Nanobody design against a four helix bundle protein from the Patescibacteria group

A phenylalanine near the C-terminus of the target, a four helix bundle protein from the Patescibacteria group, lay at the centre of the site, ringed by side chains from the nanobody's framework and all three CDR loops. Every structure and binding effect described here was computed, not measured.

Target sequence: MTPEKWQSYPREKQILNIASEFSRTKFWLLKGEERQALNCLDRIFELLDLTINDPNWRKKGLREMLRLREVLSQFYIENKKDLNQFLKIFKILLLFNKFTSSVEI

Starting nanobody: QVQLQESGGGLVQAGGSLRLSCAASGYTFSIIKTGWYRQAPGKEREFVAAIGRRGITNYADSVKGRFTISRDNAKNTVYLQMNSLKPEDTAVYYCAAASLEDGQFTLYWGQGTQVTVSS

The two are predicted to dock like this:
């Protein structure tokens, strides 16, 4: 994914693409497959970094996106991957857009 | 895989009411959220309202108390009841639906329906 292609997406599409990787991470955590879950988390960080570098977010939401990345980084380095903690982070992502904010996960 | 068709747009005087419909067809089982966006000439598209599987609704602050979103599951149709319309509500209204299949979220858009509110 190039920065130019990512920046061509409206914010809703960016959030839903990231949410797809969160959904896959949840699946692997439920299966006890930590290696696969970490691979999905690596993908999420790539998309978050593309989002943070998208000028469209500087106007609104950048500070909150940086906080989300920080919290997810803390989850990434923890020895125990608590699913409930992960789902709270996933909910925070969905709150970035009113369209996605009440999606059940 | 999902098609969305809006209807019910038109010309209405300020203070009037209009009901928009969004009929979904195709693989509608996967739809988890349906809602409305609008875009006025020269402006960015903005969120209006959404309704999820459990009937939980969200509204933009600019339409709260005037617009009501509802769903008829038997018809796979979502409605936007727009009351106390203002000239500022003039826009093309787009239906949007999010689906979830095999861990993948996909966003679908309708073609749009014009709403014009005259003063």
């Amino acid at each position: 994914m190039t920065p130019e292609k990512w920046q061509s997406y409206p914010r809703e599409k960016q959030i839903l693409n990231i949410a797809s990787e969160f959904s896959r991470t949840k699946f692997w955590l439920l299966k006890g497959e930590e290696r696969q879950a970490l691979n999905c988390l690596d993908r999420i960080f790539e998309l978050l970094d593309l989002t943070i570098n998208d000028p469209n977010w500087r106007k609104k939401g950048l500070r909150e996106m940086l906080r989300l990345r920080e919290v997810l980084s803390q989850f990434y380095i923890e020895n125990k991957k608590d699913l409930n903690q992960f789902l709270k982070i996933f909910k925070i992502l969905l709150l970035f857009n009113k369209f996605t904010s009440s999606v059940e996960i | 895989q999902v098609q969305l068709q809006e209807s019910g747009g038109g010309l209405v005087q300020a203070g009037g009411s209009l009901r928009l419909s969004c009929a979904a067809s195709g693989y509608t089982f996967s739809i988890i959220k349906t809602g409305w966006y609008r875009q006025a000439p020269g402006k960015e598209r903005e969120f209006v309202a959404a309704i999820g599987r459990r009937g939980i609704t969200n509204y933009a602050d600019s339409v709260k108390g005037r617009f009501t979103i509802s769903r008829d599951n038997a018809k796979n149709t979502v409605y936007l009841q727009m009351n106390s319309l203002k000239p500022e509500d003039t826009a093309v209204y787009y239906c949007a639906a999010a689906s979830l299949e095999d861990g993948q979220f996909t966003l679908y858009w309708g073609q749009g329906t014009q709403v014009t509110v005259s003063s």

Numbering runs sequentially along each chain rather than by an antibody scheme, and residues are the binder's unless labelled as the target's. Initially, Lys33, Tyr37, Phe47, Ala50, Ala96, Ala98 and Leu107 surrounded target Phe99, while Arg45 and Asp61 formed salt bridges with target Glu12 and Lys98, respectively. Each mutant was built on and compared with the working design, the best one up to that point.

1. The mutation p.Phe105Tyr added a hydroxyl to a CDR3 ring that lay against target Leu16, Ala19, Ser20 and Val103. It was predicted to stabilize the complex greatly and entered the working design. Tyrosine kept those contacts, reached target Phe90 and hydrogen-bonded to the backbone of target Glu104, probably adding a polar anchor at no cost in packing.

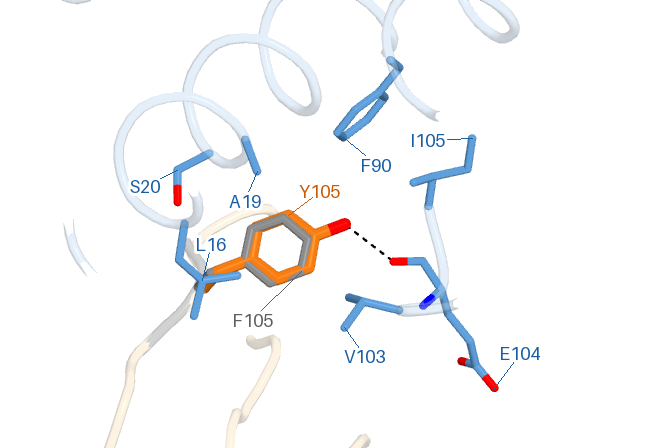
The p.Phe105Tyr site, with the old side chain gray, the new one orange, and target residues including Leu16, Phe90 and Glu104 blue. Each close-up shows one of several predicted models, with close polar atoms joined by dashes; a bond that most other predictions lack is treated as absent in the text.

2. In CDR1, p.Ile32Val and p.Thr34Tyr altered residues that grazed the target, while p.Ala50Val enlarged a CDR2 contact with target Phe99. Strong destabilization was predicted. Val50 still met that ring, but Lys33, Tyr37 and Asn58 lost hydrogen bonds nearby. Added bulk may have disturbed the fit, though no single mutation could be blamed.

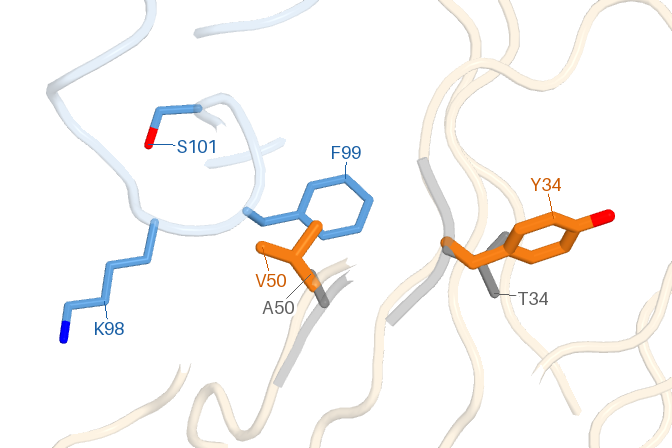
Mutations p.Ala50Val and p.Thr34Tyr beside target Lys98, Phe99 and Ser101.

3. This mutant paired p.Gln104Asp with p.Leu107Phe in CDR3. The glutamine had hydrogen-bonded to target Ser20 and Arg24, and the leucine had touched target Glu12, Lys13, Leu16 and Phe99. Predicted stability hardly moved, and neither was kept. Asp104 formed a salt bridge with target Arg24 and Phe107 also reached target Pro10, but losses elsewhere, including the Arg45 salt bridge, may have offset these gains.

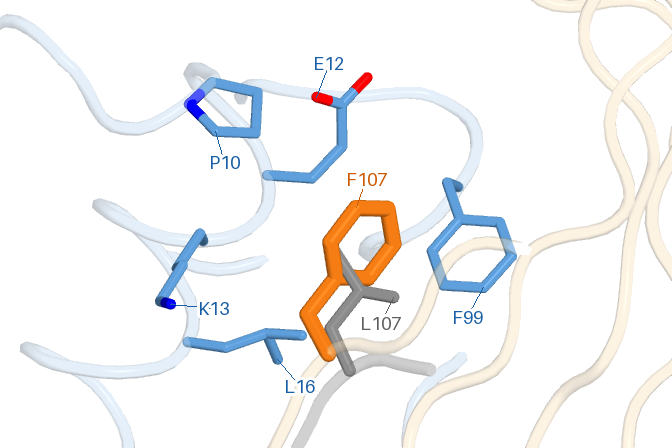
Mutation p.Leu107Phe among target Pro10, Glu12, Lys13, Leu16 and Phe99.

4. Next, p.Gly103Ser changed a CDR3 residue skimming target Ser20 and Ser23, and p.Leu107Asp replaced the same leucine. The pair was predicted to destabilize the complex severely, and no reliable binding arrangement emerged. A carboxylate beside target Glu12, Leu16 and Phe99 would plausibly face repulsion and poor solvation, although the serine's share was unknown.

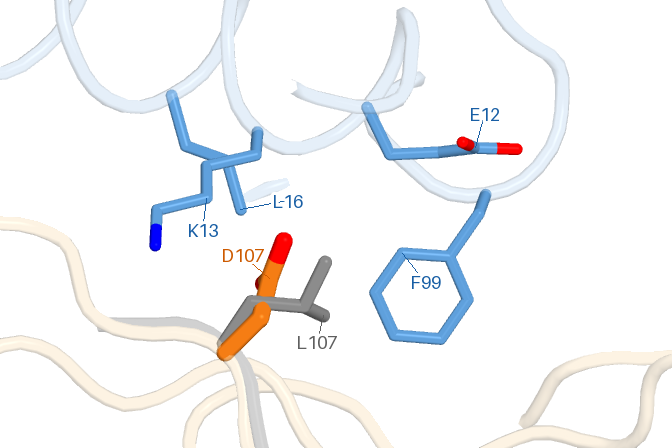
Mutation p.Leu107Asp overlaid on the earlier pose, with target Glu12, Lys13, Leu16 and Phe99.

5. With p.Tyr105Arg, a flexible cation replaced the ring lying among target Leu16, Ala19, Phe90 and Val103. The prediction was a large destabilization, with the binder's placement uncertain. That mostly nonpolar patch probably offered little compensation for burying a charge.

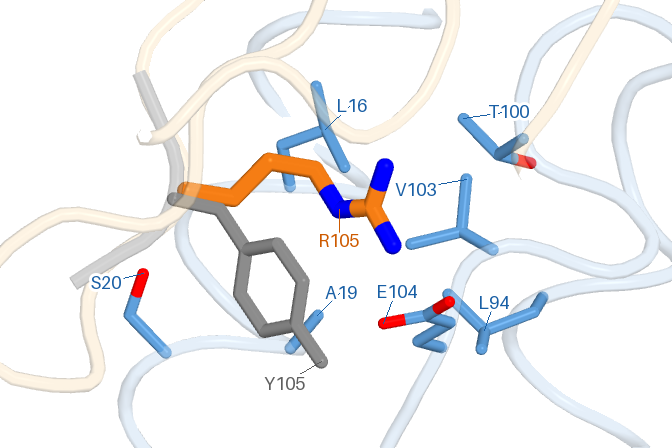
Mutation p.Tyr105Arg superimposed on the earlier pose, near target Leu16, Ala19 and Val103.

6. The same tyrosine was changed by p.Tyr105Leu, alongside p.Gly103Ser and p.Tyr59Asp, the last at a CDR2 residue brushing target Lys98. Together they were predicted to destabilize the complex sharply. No dependable structure resulted, so loss of the Tyr105 ring and its hydrogen bond remained only one possible cause.

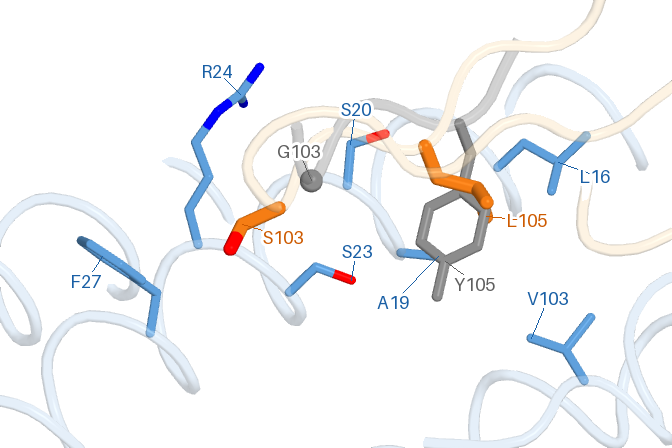
Mutations p.Tyr105Leu and p.Gly103Ser, with target residues including Leu16, Ser20 and Ser23.

7. Three loops changed at once: p.Gly35Leu at the edge of target Phe99, p.Arg53Gly at a salt bridge with target Glu104, and p.Gln104Pro at the hydrogen bonds to target Ser20 and Arg24. The modelled complex was greatly destabilized and its geometry unresolved. Crowding, lost polar contacts or a constrained CDR3 backbone could each have contributed.

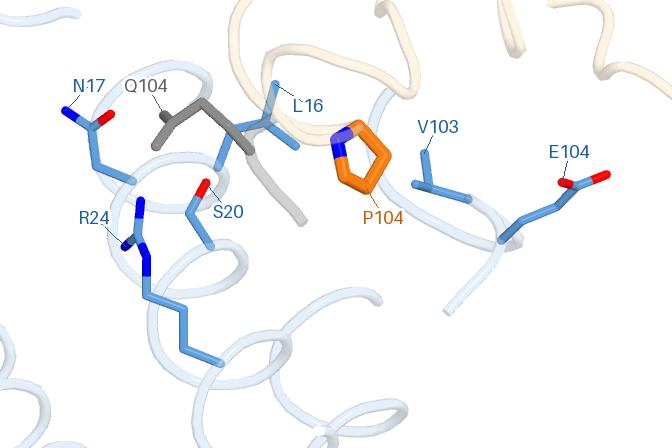
Mutation p.Gln104Pro placed on the earlier pose, near target Asn17, Ser20 and Arg24.

8. Mutations p.Ile32Asp and p.Tyr59Glu put acids at marginal contacts, the first by target Val103 and Glu104 and the second by target Lys98, while p.Tyr105Asn removed the ring beside target Leu16. A steep destabilization was predicted. Without a trustworthy pose, the contacts could not explain it.

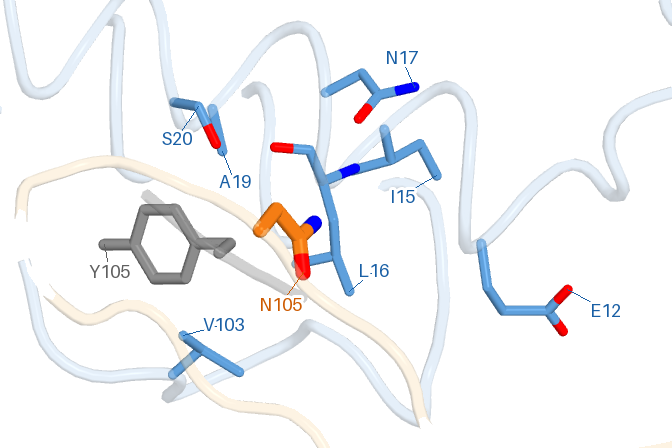
Mutation p.Tyr105Asn mapped onto the earlier pose, near target Leu16, Ala19, Ser20 and Val103.

9. Here p.Tyr105Asn was combined with p.Lys33Val, in CDR1. The lysine had touched target Phe99 and Val103 and hydrogen-bonded to the target backbone. This mutant was predicted to stabilize the complex and became the working design. The binder shifted: Val33 rested on target Phe99, Ser102 and Val103, Arg54 and Ile56 met target Glu104, and Asn105 made no lasting contact. Gln104 lost its bonds to target Ser20 and Arg24. The compact valine may have allowed a fit that no longer needed the tyrosine, but neither mutation was tested alone.

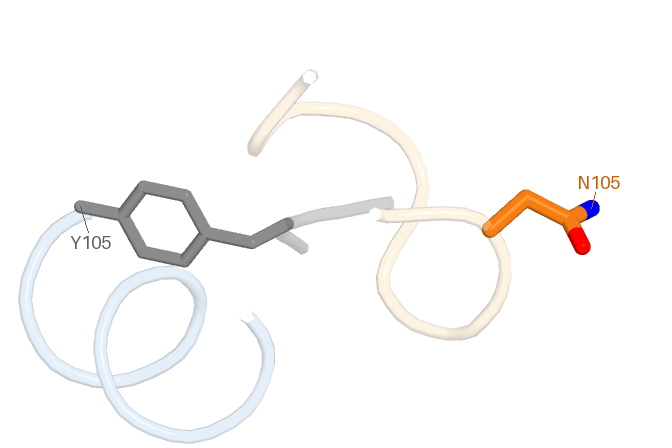
Mutation p.Tyr105Asn, with the old binder laid onto the new pose and no target residue near enough to draw.

10. The mutation p.Thr34Ser removed a methyl group from a residue in glancing contact with target Phe99. It left predicted stability essentially unchanged and was not retained. Serine was just as peripheral, suggesting that the methyl contributed little.

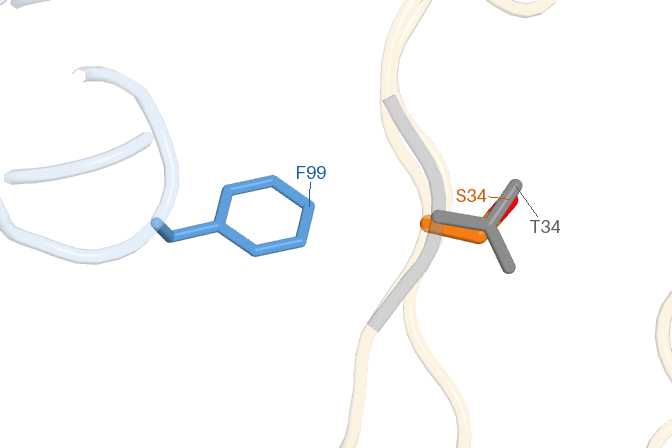
Mutation p.Thr34Ser beside target Phe99.

11. In CDR2, p.Ile56Tyr replaced a residue resting on target Glu104, and p.Thr57Leu one that grazed target Ser102. The computed effect was neutral, so the working design stood. Tyr56 and Gly55 gained backbone hydrogen bonds to target Glu104, while Leu57 had no steady partner. The contacts did not reveal why these bonds brought no benefit.

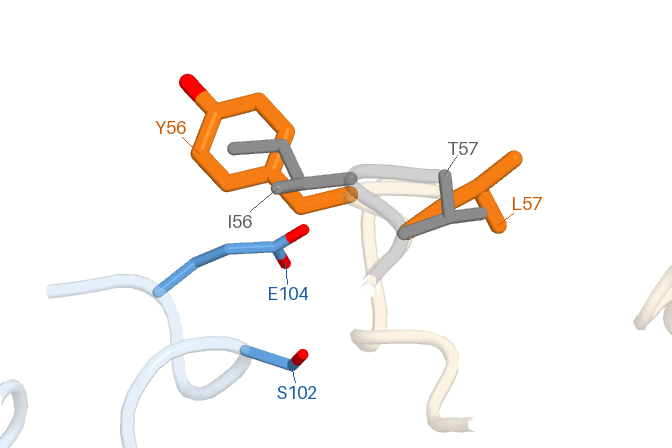
Mutations p.Ile56Tyr and p.Thr57Leu with target Ser102 and Glu104.

12. The mutation p.Ala98Leu enlarged a CDR3 side chain tucked against target Leu16 and Phe99. On its own, it was predicted to destabilize the complex heavily. Leucine kept both contacts, but Leu100 lost its packing against target Leu16, Ala19 and Ser20. The extra volume probably levered that part of the loop off the helix.

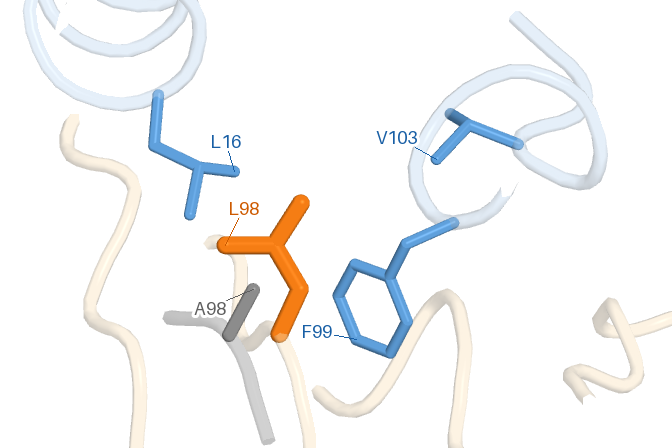
Mutation p.Ala98Leu with target Leu16, Phe99 and Val103.

13. Another mutant joined p.Ala98Leu to p.Val33Arg and p.Ile56Thr, altering contacts with target Leu16, Phe99 and Ser102 through Glu104. Major destabilization was predicted, with no credible docking. The leucine might have sufficed, given mutant 12, so the effects of arginine and threonine stayed unknown.

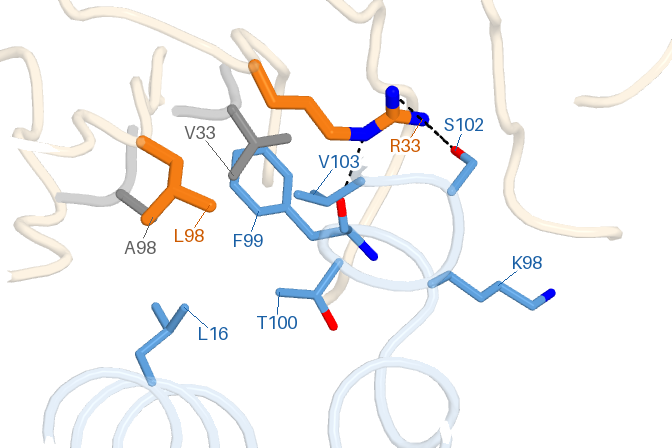
Mutations p.Val33Arg and p.Ala98Leu amid target residues including Leu16, Phe99 and Val103.

14. Mutation p.Ile51Glu, at a faint CDR2 contact with target Ser102, accompanied p.Ile56Phe, over target Glu104. The complex was predicted to be about as stable as before, and neither was adopted. Glu51 stayed marginal, while Phe56 added packing against target Ser102 and a backbone hydrogen bond to target Glu104. A ring here seemed to offer no net advantage.

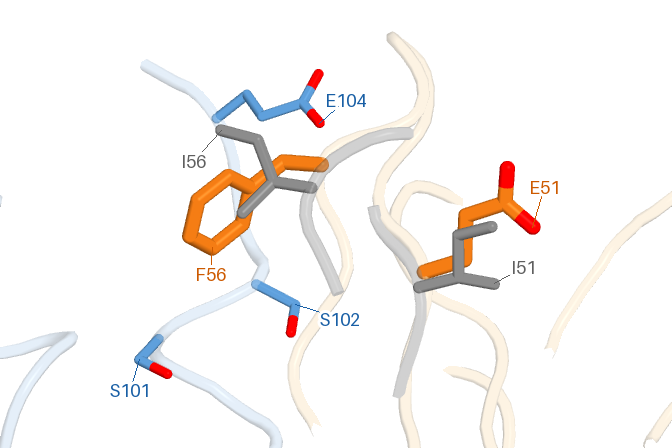
Mutations p.Ile56Phe and p.Ile51Glu near target Ser101, Ser102 and Glu104.

15. Alongside p.Thr57Ser, on the fringe of target Ser102, p.Leu107Gly removed the side chain spanning target Lys13, Leu16 and Phe99. The calculations indicated a greatly destabilized complex. Gly107 held no steady contact, and Leu100, Gln104 and Thr106 also lost interactions. The missing leucine was the likelier cause, since position 57 remained peripheral.

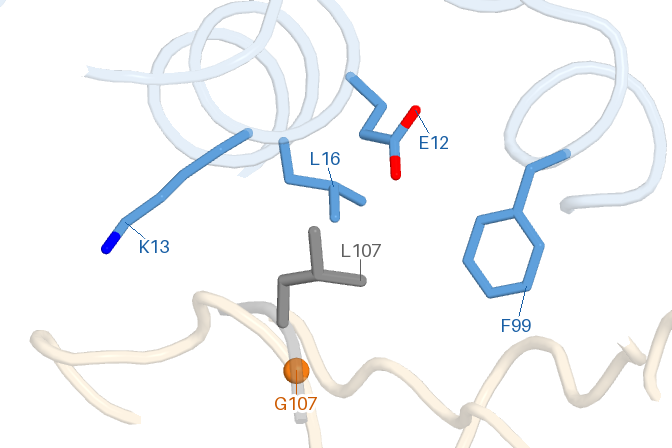
Mutation p.Leu107Gly with target Glu12, Lys13, Leu16 and Phe99.

16. Aromatic residues came in through p.Thr34Trp, at the margin of target Phe99, and p.Ile56Tyr, against target Glu104. No appreciable change in stability was predicted, and both were set aside. Tyr56 made contacts like those of Phe56. Even tryptophan scarcely reached the target, suggesting that side chain 34 pointed away from it.

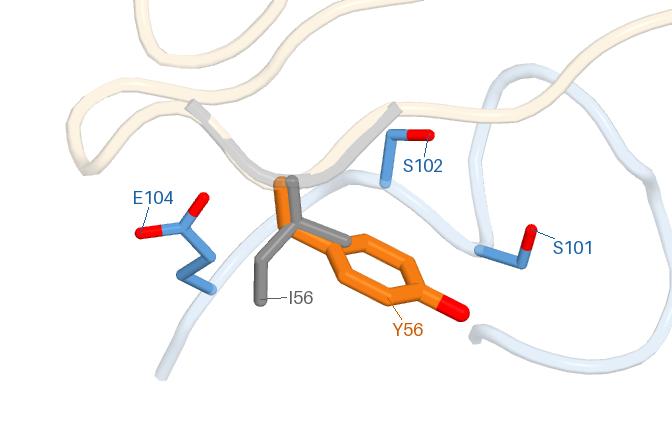
Mutation p.Ile56Tyr beside target Ser101, Ser102 and Glu104.

17. The single mutation p.Leu107Val shortened the side chain touching target Lys13, Leu16 and Phe99. It was predicted to destabilize the complex, though less severely than mutant 15. Valine reached only target Lys13, and Tyr37 lost its hydrogen bond to target Glu12. This position apparently needed length as well as hydrophobicity.

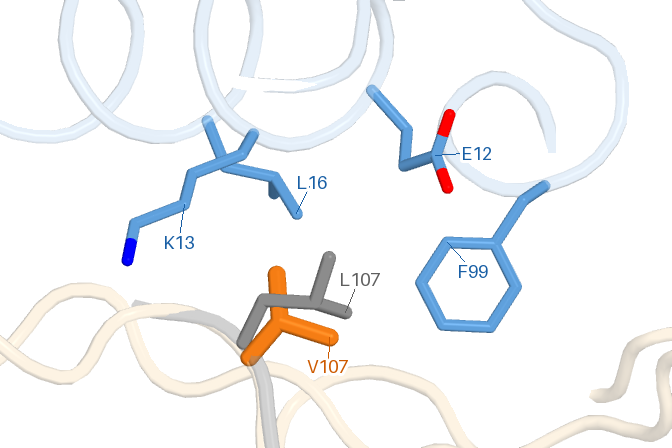
Mutation p.Leu107Val with target Glu12, Lys13, Leu16 and Phe99.

18. This mutant carried p.Ile56Ser, p.Gly103His and p.Gln104Glu. Ile56 had rested on target Glu104, Gly103 had skimmed target Asn17, Ser20 and Arg24, and the Gln104 backbone had bonded to target Lys13. The trio was predicted to stabilize the complex and was kept. Ser56 hydrogen-bonded to target Ser102 and Glu104, and the Arg53 and Gly55 backbones also engaged the latter. His103 lay against target Arg24, and the binder's Glu104 formed a salt bridge with target Lys5. Better polar pairing in both loops probably helped, though the contributions were not separated.

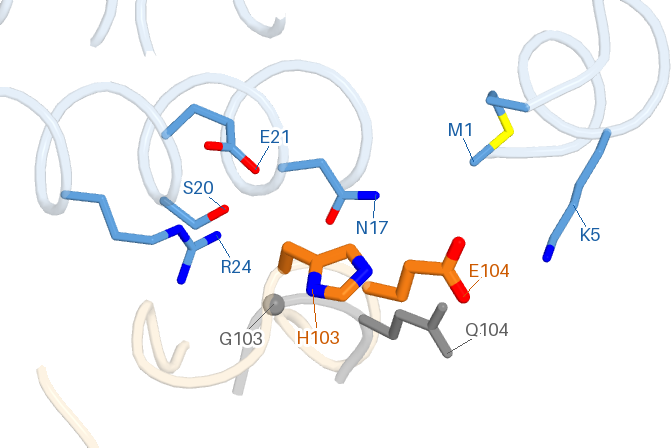
Mutations p.Gln104Glu and p.Gly103His, with target residues including Lys5, Asn17, Ser20 and Arg24.

Mutant 18 was the best design overall, carrying p.Lys33Val, p.Ile56Ser, p.Gly103His, p.Gln104Glu and p.Phe105Asn relative to the start. Its interface was modelled with confidence, and its complex was predicted to be far more stable than the original.

Final nanobody: QVQLQESGGGLVQAGGSLRLSCAASGYTFSIIVTGWYRQAPGKEREFVAAIGRRGSTNYADSVKGRFTISRDNAKNTVYLQMNSLKPEDTAVYYCAAASLEDHENTLYWGQGTQVTVSS

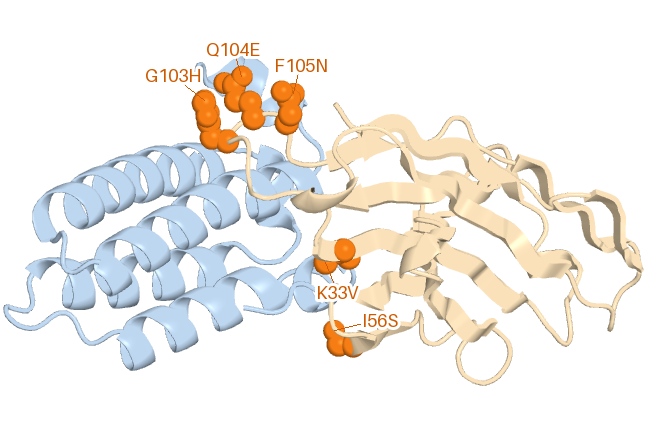
The whole final complex, with the target pale blue, the binder pale orange and side chains that differ from the start as orange spheres.

The predictions favored a close, largely nonpolar enclosure for target Phe99: aromatics at 37 and 47, valine at 33, and alanines at 50, 96 and 98. Position 107 needed a hydrophobic side chain long enough to reach target Leu16 and Phe99, and leucine or phenylalanine served. Tyrosine was preferred at 105 in the original pose, whereas the shifted pose accepted asparagine and had Leu100 against the same stretch of target helix.

Around that core, the favored design placed Arg45, Asp61 and Glu104 opposite the complementary charges of target Glu12, Lys98 and Lys5. It also set His103 against target Arg24 and used Ser56 and the CDR2 backbone to hydrogen-bond to target Glu104, although the choices at 56, 103 and 104 were supported only as a set. Resizing residue 34 or putting a ring at 56 brought no predicted gain. The models argued against bulk at 98, a short or acidic residue at 107, and arginine at 105 while that position faced the nonpolar patch.